User: A phenylalanine in a beta strand stands out in this site on a CobW C-terminal domain-containing protein from Bacillota. How does the starting nanobody approach it?

Target: MHEAAVSRTVELRPPHPLSAGELEGIVSRLLLRLAEGLSIKGVVPGHIKAFVAEGEPYAAFSCTKPGKVVTRASKDWSGSVFLKPSLSLNVVVFGPAKDEVENLVEKCLVDLPQ

Starting nanobody: QVQLVESGGGLVQAGGSLRLSCAVSGRIPSSKSMGWFRQAPGKEREFVATISLASDETLYADSVKGRFTISRDTAKNMVFLQMNSLKIEDTALYYCAVLKYPPWVTYYRESDVDYWGQGTQVTVSS

This is the structural model for those sequences.
Amino acid sequence: MHEAAVSRTVELRPPHPLSAGELEGIVSRLLLRLAEGLSIKGVVPGHIKAFVAEGEPYAAFSCTKPGKVVTRASKDWSGSVFLKPSLSLNVVVFGPAKDEVENLVEKCLVDLPQ
Amino acid sequence: QVQLVESGGGLVQAGGSLRLSCAVSGRIPSSKSMGWFRQAPGKEREFVATISLASDETLYADSVKGRFTISRDTAKNMVFLQMNSLKIEDTALYYCAVLKYPPWVTYYRESDVDYWGQGTQVTVSS
């Protein structure tokens, strides 16, 4: 069984403060793009997860199939405004080569506000 | 500013127990976790255990599951690693660490660490 595990952390630098909903949108689109690129027969063979935080408010995102992102957030998340949130991406998939996963991850991360 | 000071390392016979402590100075957001890495001679530093600062949820490397227990004392701002049933293979320099996110993944890498301690040596003899 060939496991490819890739992690990256970036600081987002949006041009203006983001609401929780706007940030969720950005992160969800990231995960869905990765899921599309890594899916085999409509299923991600592993997991694609992101953890986003700025100080105390945080949210964890996961995607195991194209089209669906599950979010779990701290109580203060929905009322927060985000200036320079940290995004930590963690991808574990079975099948694809590690360098293929790394290349896709880097392509997707370049498009984030940084 | 965050500083981490480990203690409790030493020499112990195989099958024995040892408890590592990490004193934390400074404030760490509850969105992060704290844990332990170790480095055996000639090997890369590897993840051992972590505990969420928000929920106390834990994650252990497979090699230590069932033998090691991570815990913390919030009032004293300390993190502990109880190591039981020690094996010669557990010999390493053990580092306290602050990790970027809580244990919702299956692994951590060195790049997931914000702050390191200086390390405390654990040597397990036959």

Expert: Binder Ser31 in CDR1 and Tyr101, Pro102 and Trp104 in CDR3 gather around that residue, target Phe51. Numbering is sequential along each chain, without an antibody scheme. All structures and binding effects here are computed, not measured.

User: What happens in a trial of Pro102Gly with Trp104Pro?

Expert: It scores below the start, with no reliable pose. Both original residues touch target Phe51, and the tryptophan's backbone hydrogen-bonds to target Lys49. Proline lacks both the aromatic ring and a backbone NH, which may be the problem.

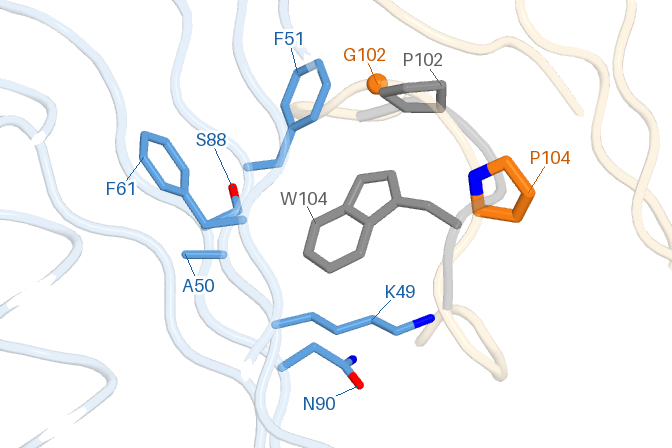
Trp104Pro and Pro102Gly overlaid on the parent pose near target Lys49 and Phe51, with old side chains gray, new ones orange and target residues blue. In every panel, a dashed line is a polar contact in that particular model; only those that persist from model to model count as bonds in the text.

User: And Tyr101Phe with Pro102Arg?

Expert: Predicted affinity is lower, and the pose is uncertain. Both parent residues lie against target Phe51. A long, charged arginine may suit that ring poorly, but neither mutation is isolated.

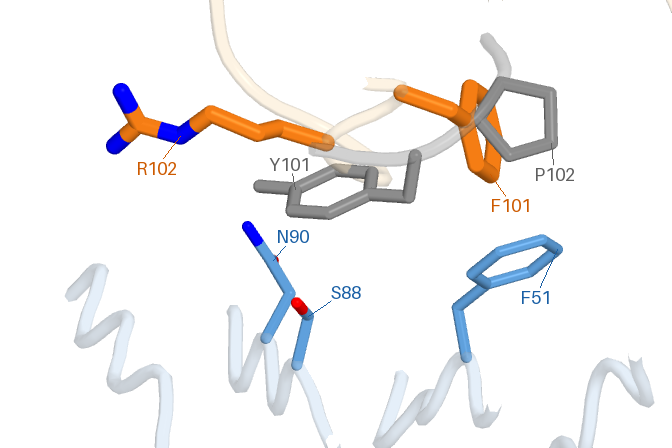
Tyr101Phe and Pro102Arg near target Phe51, Ser88 and Asn90.

User: What about Ser55Leu and Tyr107Glu?

Expert: The pair comes out ahead in the prediction and becomes the parent sequence. In CDR2, leucine reaches target Phe51, Ala60 and Arg72, where serine has no lasting contact, plausibly burying more nonpolar surface. Binder position 107 gives up target Ala5 and Val92. The pose shifts, bringing binder Ala54 against target Phe51 and Tyr58.

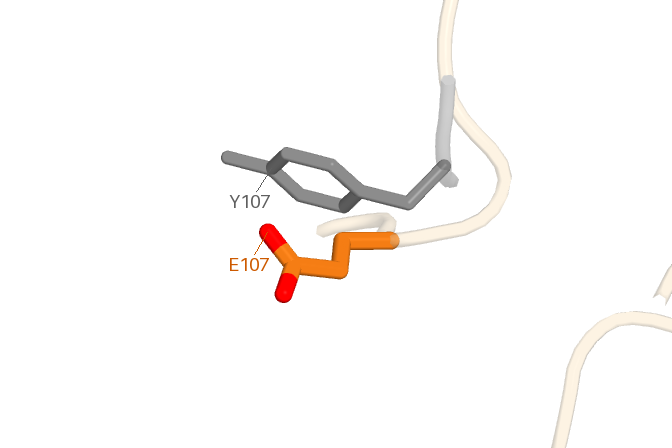
Tyr107Glu, with the old binder overlaid on the new pose and no target residue close enough to draw.

User: How do Arg27Asp, Pro29Lys, Ser31Asp and Ala54Leu fare together?

Expert: They score far below the parent, without a dependable pose. Binder Arg27 forms a salt bridge with target Glu56, which aspartate would probably repel. Leucine may also crowd target Phe51 and Tyr58.

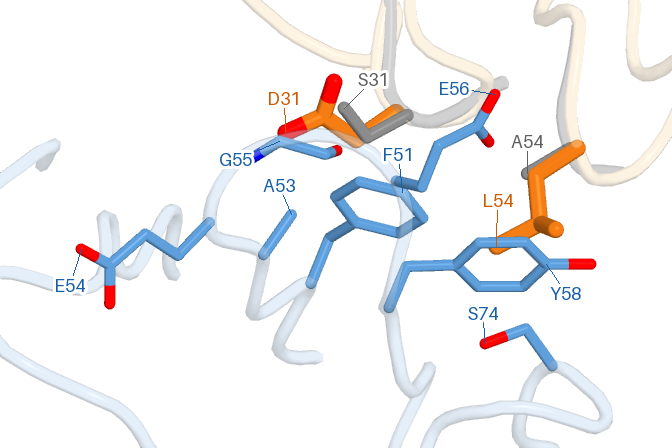
Ser31Asp and Ala54Leu overlaid on the parent pose near target Phe51, Glu56 and Tyr58.

User: Suppose Ser31Asp comes with Val105Ile instead?

Expert: Computed binding goes down. Aspartate touches target Ala53 and Gly55 but loses serine's hydrogen bond to the Gly55 backbone and its contact with target Phe51 and Tyr58. Position 105 only grazes the target either way, so aspartate seems the likelier cause.

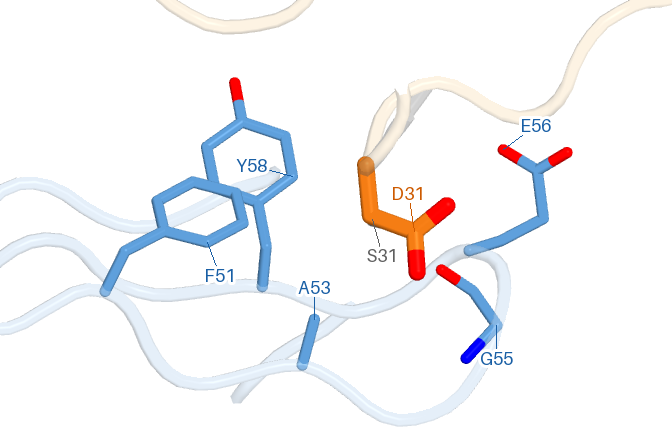
Ser31Asp near target Phe51, Ala53, Gly55 and Tyr58.

User: What of Ser31Lys, Leu55Glu, Tyr101Trp and Pro102Ser?

Expert: This set is predicted to be severely damaging, and no clear pose emerges. Binder Ser31, Leu55 and Pro102 all touch target Phe51, so the ring's neighbours become charged or more polar, a possible explanation.

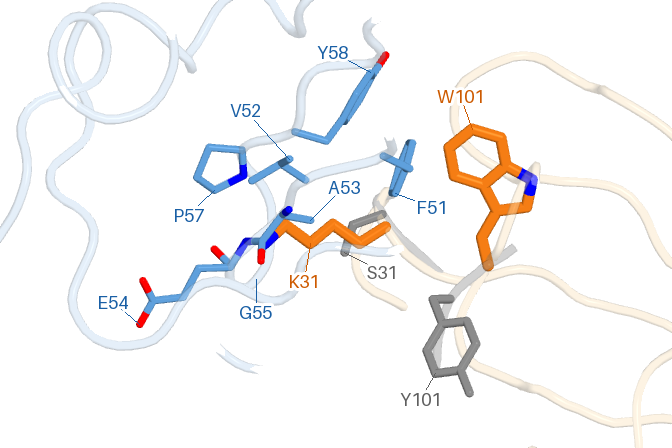
Ser31Lys and Tyr101Trp overlaid on the parent pose near target Phe51, Ala53 and Tyr58.

User: And Ser31Thr, Ser52Met, Tyr101Phe and Pro103Gln?

Expert: Predicted affinity is much higher, making this the parent sequence. Threonine trades serine's hydrogen bond for added contact with target Ala53 and Glu56. Phenylalanine keeps target Thr9 and adds Ser86, while methionine and glutamine make little or no contact. The backbones of binder Pro102 and Trp104 gain hydrogen bonds to target Ser88 and Asn90, suggesting a better seat on the strand, though no single mutation can claim the gain.

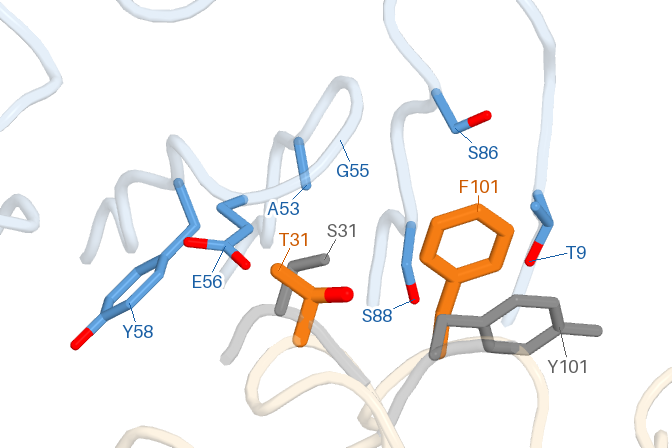
Ser31Thr and Tyr101Phe near target Thr9, Ala53, Tyr58 and Ser86.

User: What do Val105His and Glu107Trp do?

Expert: They come out far behind in the prediction, with the pose unresolved. In the parent, valine touches target Ala5 and glutamate pairs with target Lys98. Added bulk and the lost salt bridge could both matter.

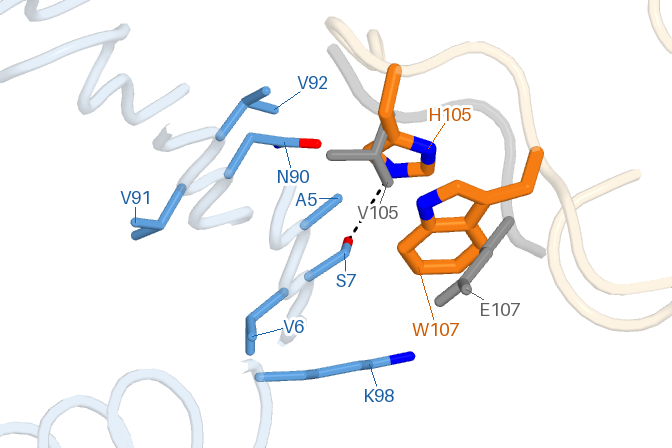
Val105His and Glu107Trp near target Ala5, Ser7 and Lys98.

User: How about Ser33Gly with Pro102Gly?

Expert: Computed binding goes up, and both mutations join the parent sequence. Binder position 33 has no steady contact before or after. Gly102 only brushes target Phe51 and Ser88, losing proline's packing and backbone hydrogen bond, so local contacts don't explain the gain. Flexibility may permit the accompanying pose shift, in which binder Met52 reaches target Phe51 and binder Thr31 hydrogen-bonds to the target's Gly55 backbone.

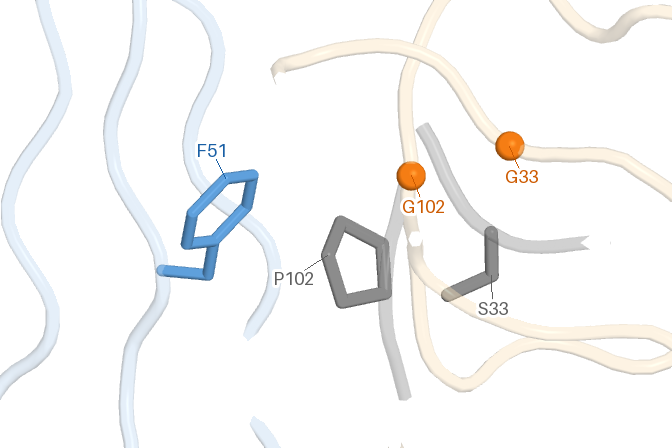
Pro102Gly and Ser33Gly with target Phe51.

User: What follows from Thr31Val, Ala54Asp, Leu55Asp and Trp104Gln?

Expert: The variant scores far below the parent and has no trustworthy pose. Binder Ala54, Leu55 and Trp104 all cover target Phe51, with the tryptophan also spanning target Lys49, Ala50, Ser88 and Asn90. Polar replacements probably dismantle this hydrophobic cluster.

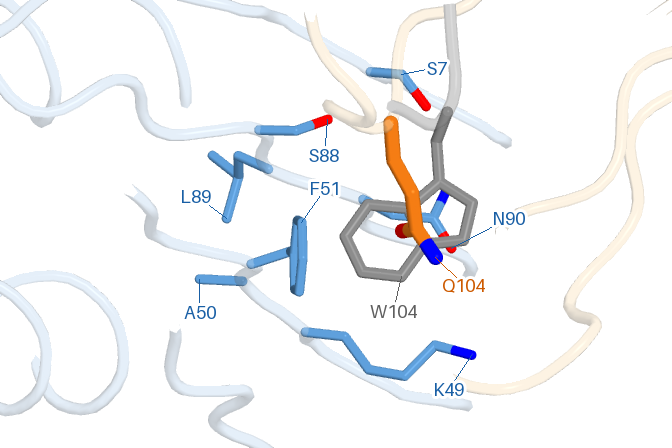
Trp104Gln overlaid on the parent pose near target Lys49, Phe51, Ser88 and Asn90.

User: And Thr31Val with Phe101His?

Expert: Predicted affinity is lower. Valine keeps threonine's neighbours but loses the hydrogen bond to target Gly55. Histidine hydrogen-bonds to target Ser86, yet gives up phenylalanine's contacts with target Phe51, Ala53, Leu87 and Ser88. Either loss could contribute.

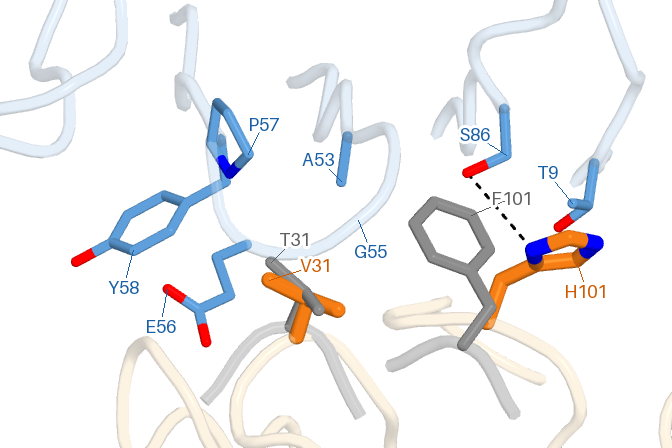
Thr31Val and Phe101His near target Thr9, Gly55, Tyr58 and Ser86.

User: Then Arg27Tyr and Phe101Ser?

Expert: Computed binding goes down sharply. Tyrosine swaps the salt bridge to target Glu56 for a hydrogen bond. Serine offers only a hydrogen bond to target Ser86, apparently a poor exchange for a ring lying across the strands.

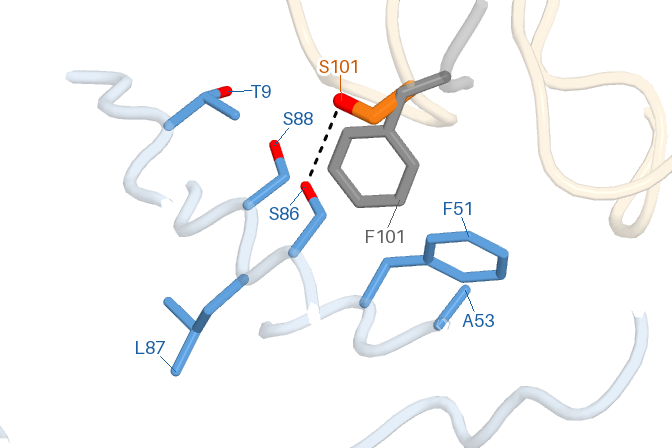
Phe101Ser near target Thr9, Phe51, Ser86 and Ser88.

User: What about Arg27Asn, Leu55Phe, Glu57Arg and Phe101Leu?

Expert: They fall far behind in the prediction. Salt bridges vanish between binder Arg27 and target Glu56, and between binder Glu57 and target Lys49. Binder Phe55 and Leu101 still touch target Phe51, although the leucine misses target Thr9 and Ala53. Keeping hydrophobic side chains here seems insufficient by itself.

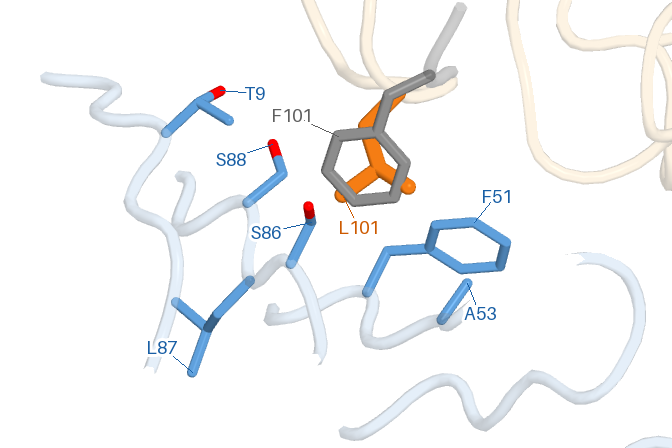
Phe101Leu near target Thr9, Phe51, Ala53 and Ser88.

User: How does a trial of Pro29Gln, Ser30Arg, Leu55Asp and Val105Gln go?

Expert: It is predicted to be very damaging, leaving the pose in doubt. It removes nonpolar side chains that rest on target Glu56 (binder Pro29), Phe51 and Ala60 (binder Leu55), and Ser7 and Arg8 (binder Val105), any of which might matter.

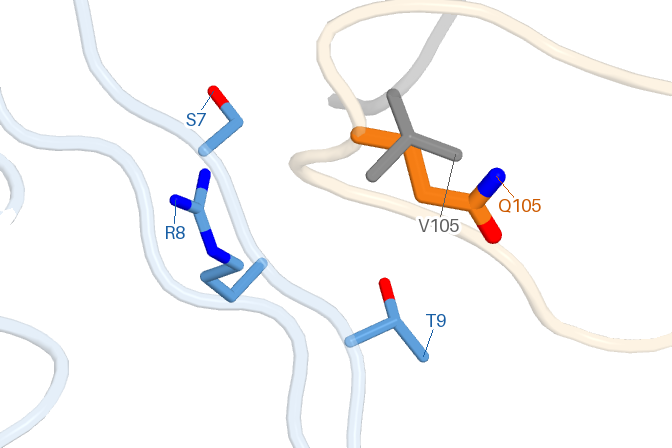
Val105Gln overlaid on the parent pose near target Ser7, Arg8 and Thr9.

User: And Ser30Lys with Thr31Gln?

Expert: The pair is predicted to be tolerated, scoring about level, so the parent sequence stays. Lysine, like serine, only skims the target. Glutamine preserves threonine's packing and its hydrogen bond to target Gly55, which may explain the tie.

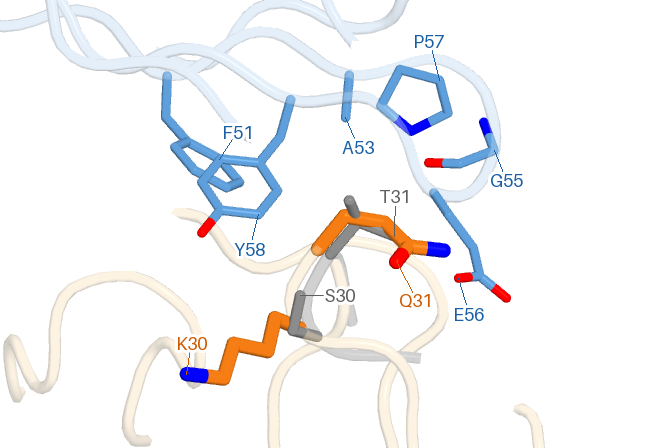
Thr31Gln and Ser30Lys near target Ala53, Gly55, Glu56 and Tyr58.

User: What about Thr31Val with Leu55Asp?

Expert: Predicted affinity is much lower, with no convincing pose. Valine cannot supply threonine's side-chain hydrogen bond, but it retains a pose when paired with Phe101His. Suspicion therefore falls mainly on aspartate replacing leucine against target Phe51 and Ala60.

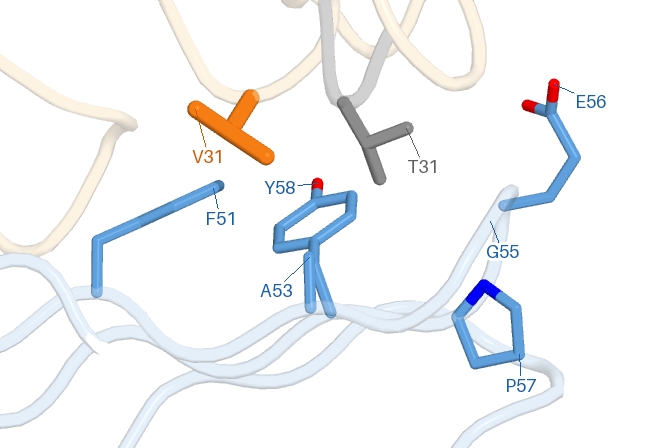
Thr31Val overlaid on the parent pose near target Ala53, Gly55 and Tyr58.

User: Which design is best overall, and what does this target want?

Expert: The best carries Ser31Thr, Ser33Gly, Ser52Met, Ser55Leu, Tyr101Phe, Pro102Gly, Pro103Gln and Tyr107Glu. It scores far above the start, with a confidently predicted interface.

Final nanobody: QVQLVESGGGLVQAGGSLRLSCAVSGRIPSTKGMGWFRQAPGKEREFVATIMLALDETLYADSVKGRFTISRDTAKNMVFLQMNSLKIEDTALYYCAVLKFGQWVTEYRESDVDYWGQGTQVTVSS

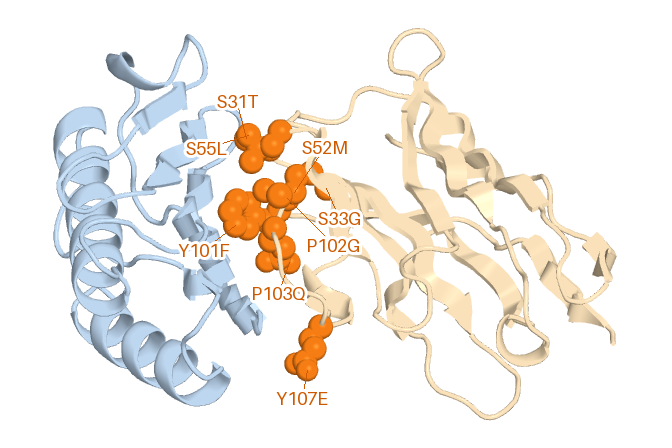
The final complex, with the target pale blue, the binder pale orange and side chains that differ from the start as orange spheres.

The predictions favor a hydrophobic cluster around target Phe51: binder Met52, a small Ala54, Leu55, and the aromatic Phe101 and Trp104, with the tryptophan's backbone hydrogen-bonded to target Ser7 and Ser88. At binder position 31, they favor a neutral hydrogen-bonding residue, threonine or glutamine, facing target Gly55. At the edges, they favor complementary charges, binder Arg27 for target Glu56 and binder Glu57 for target Lys49.

They argue against acids at binder position 55, charges at 31, smaller side chains at 101 and losing Trp104. Because these mutations always come in combinations, each individual preference remains an inference.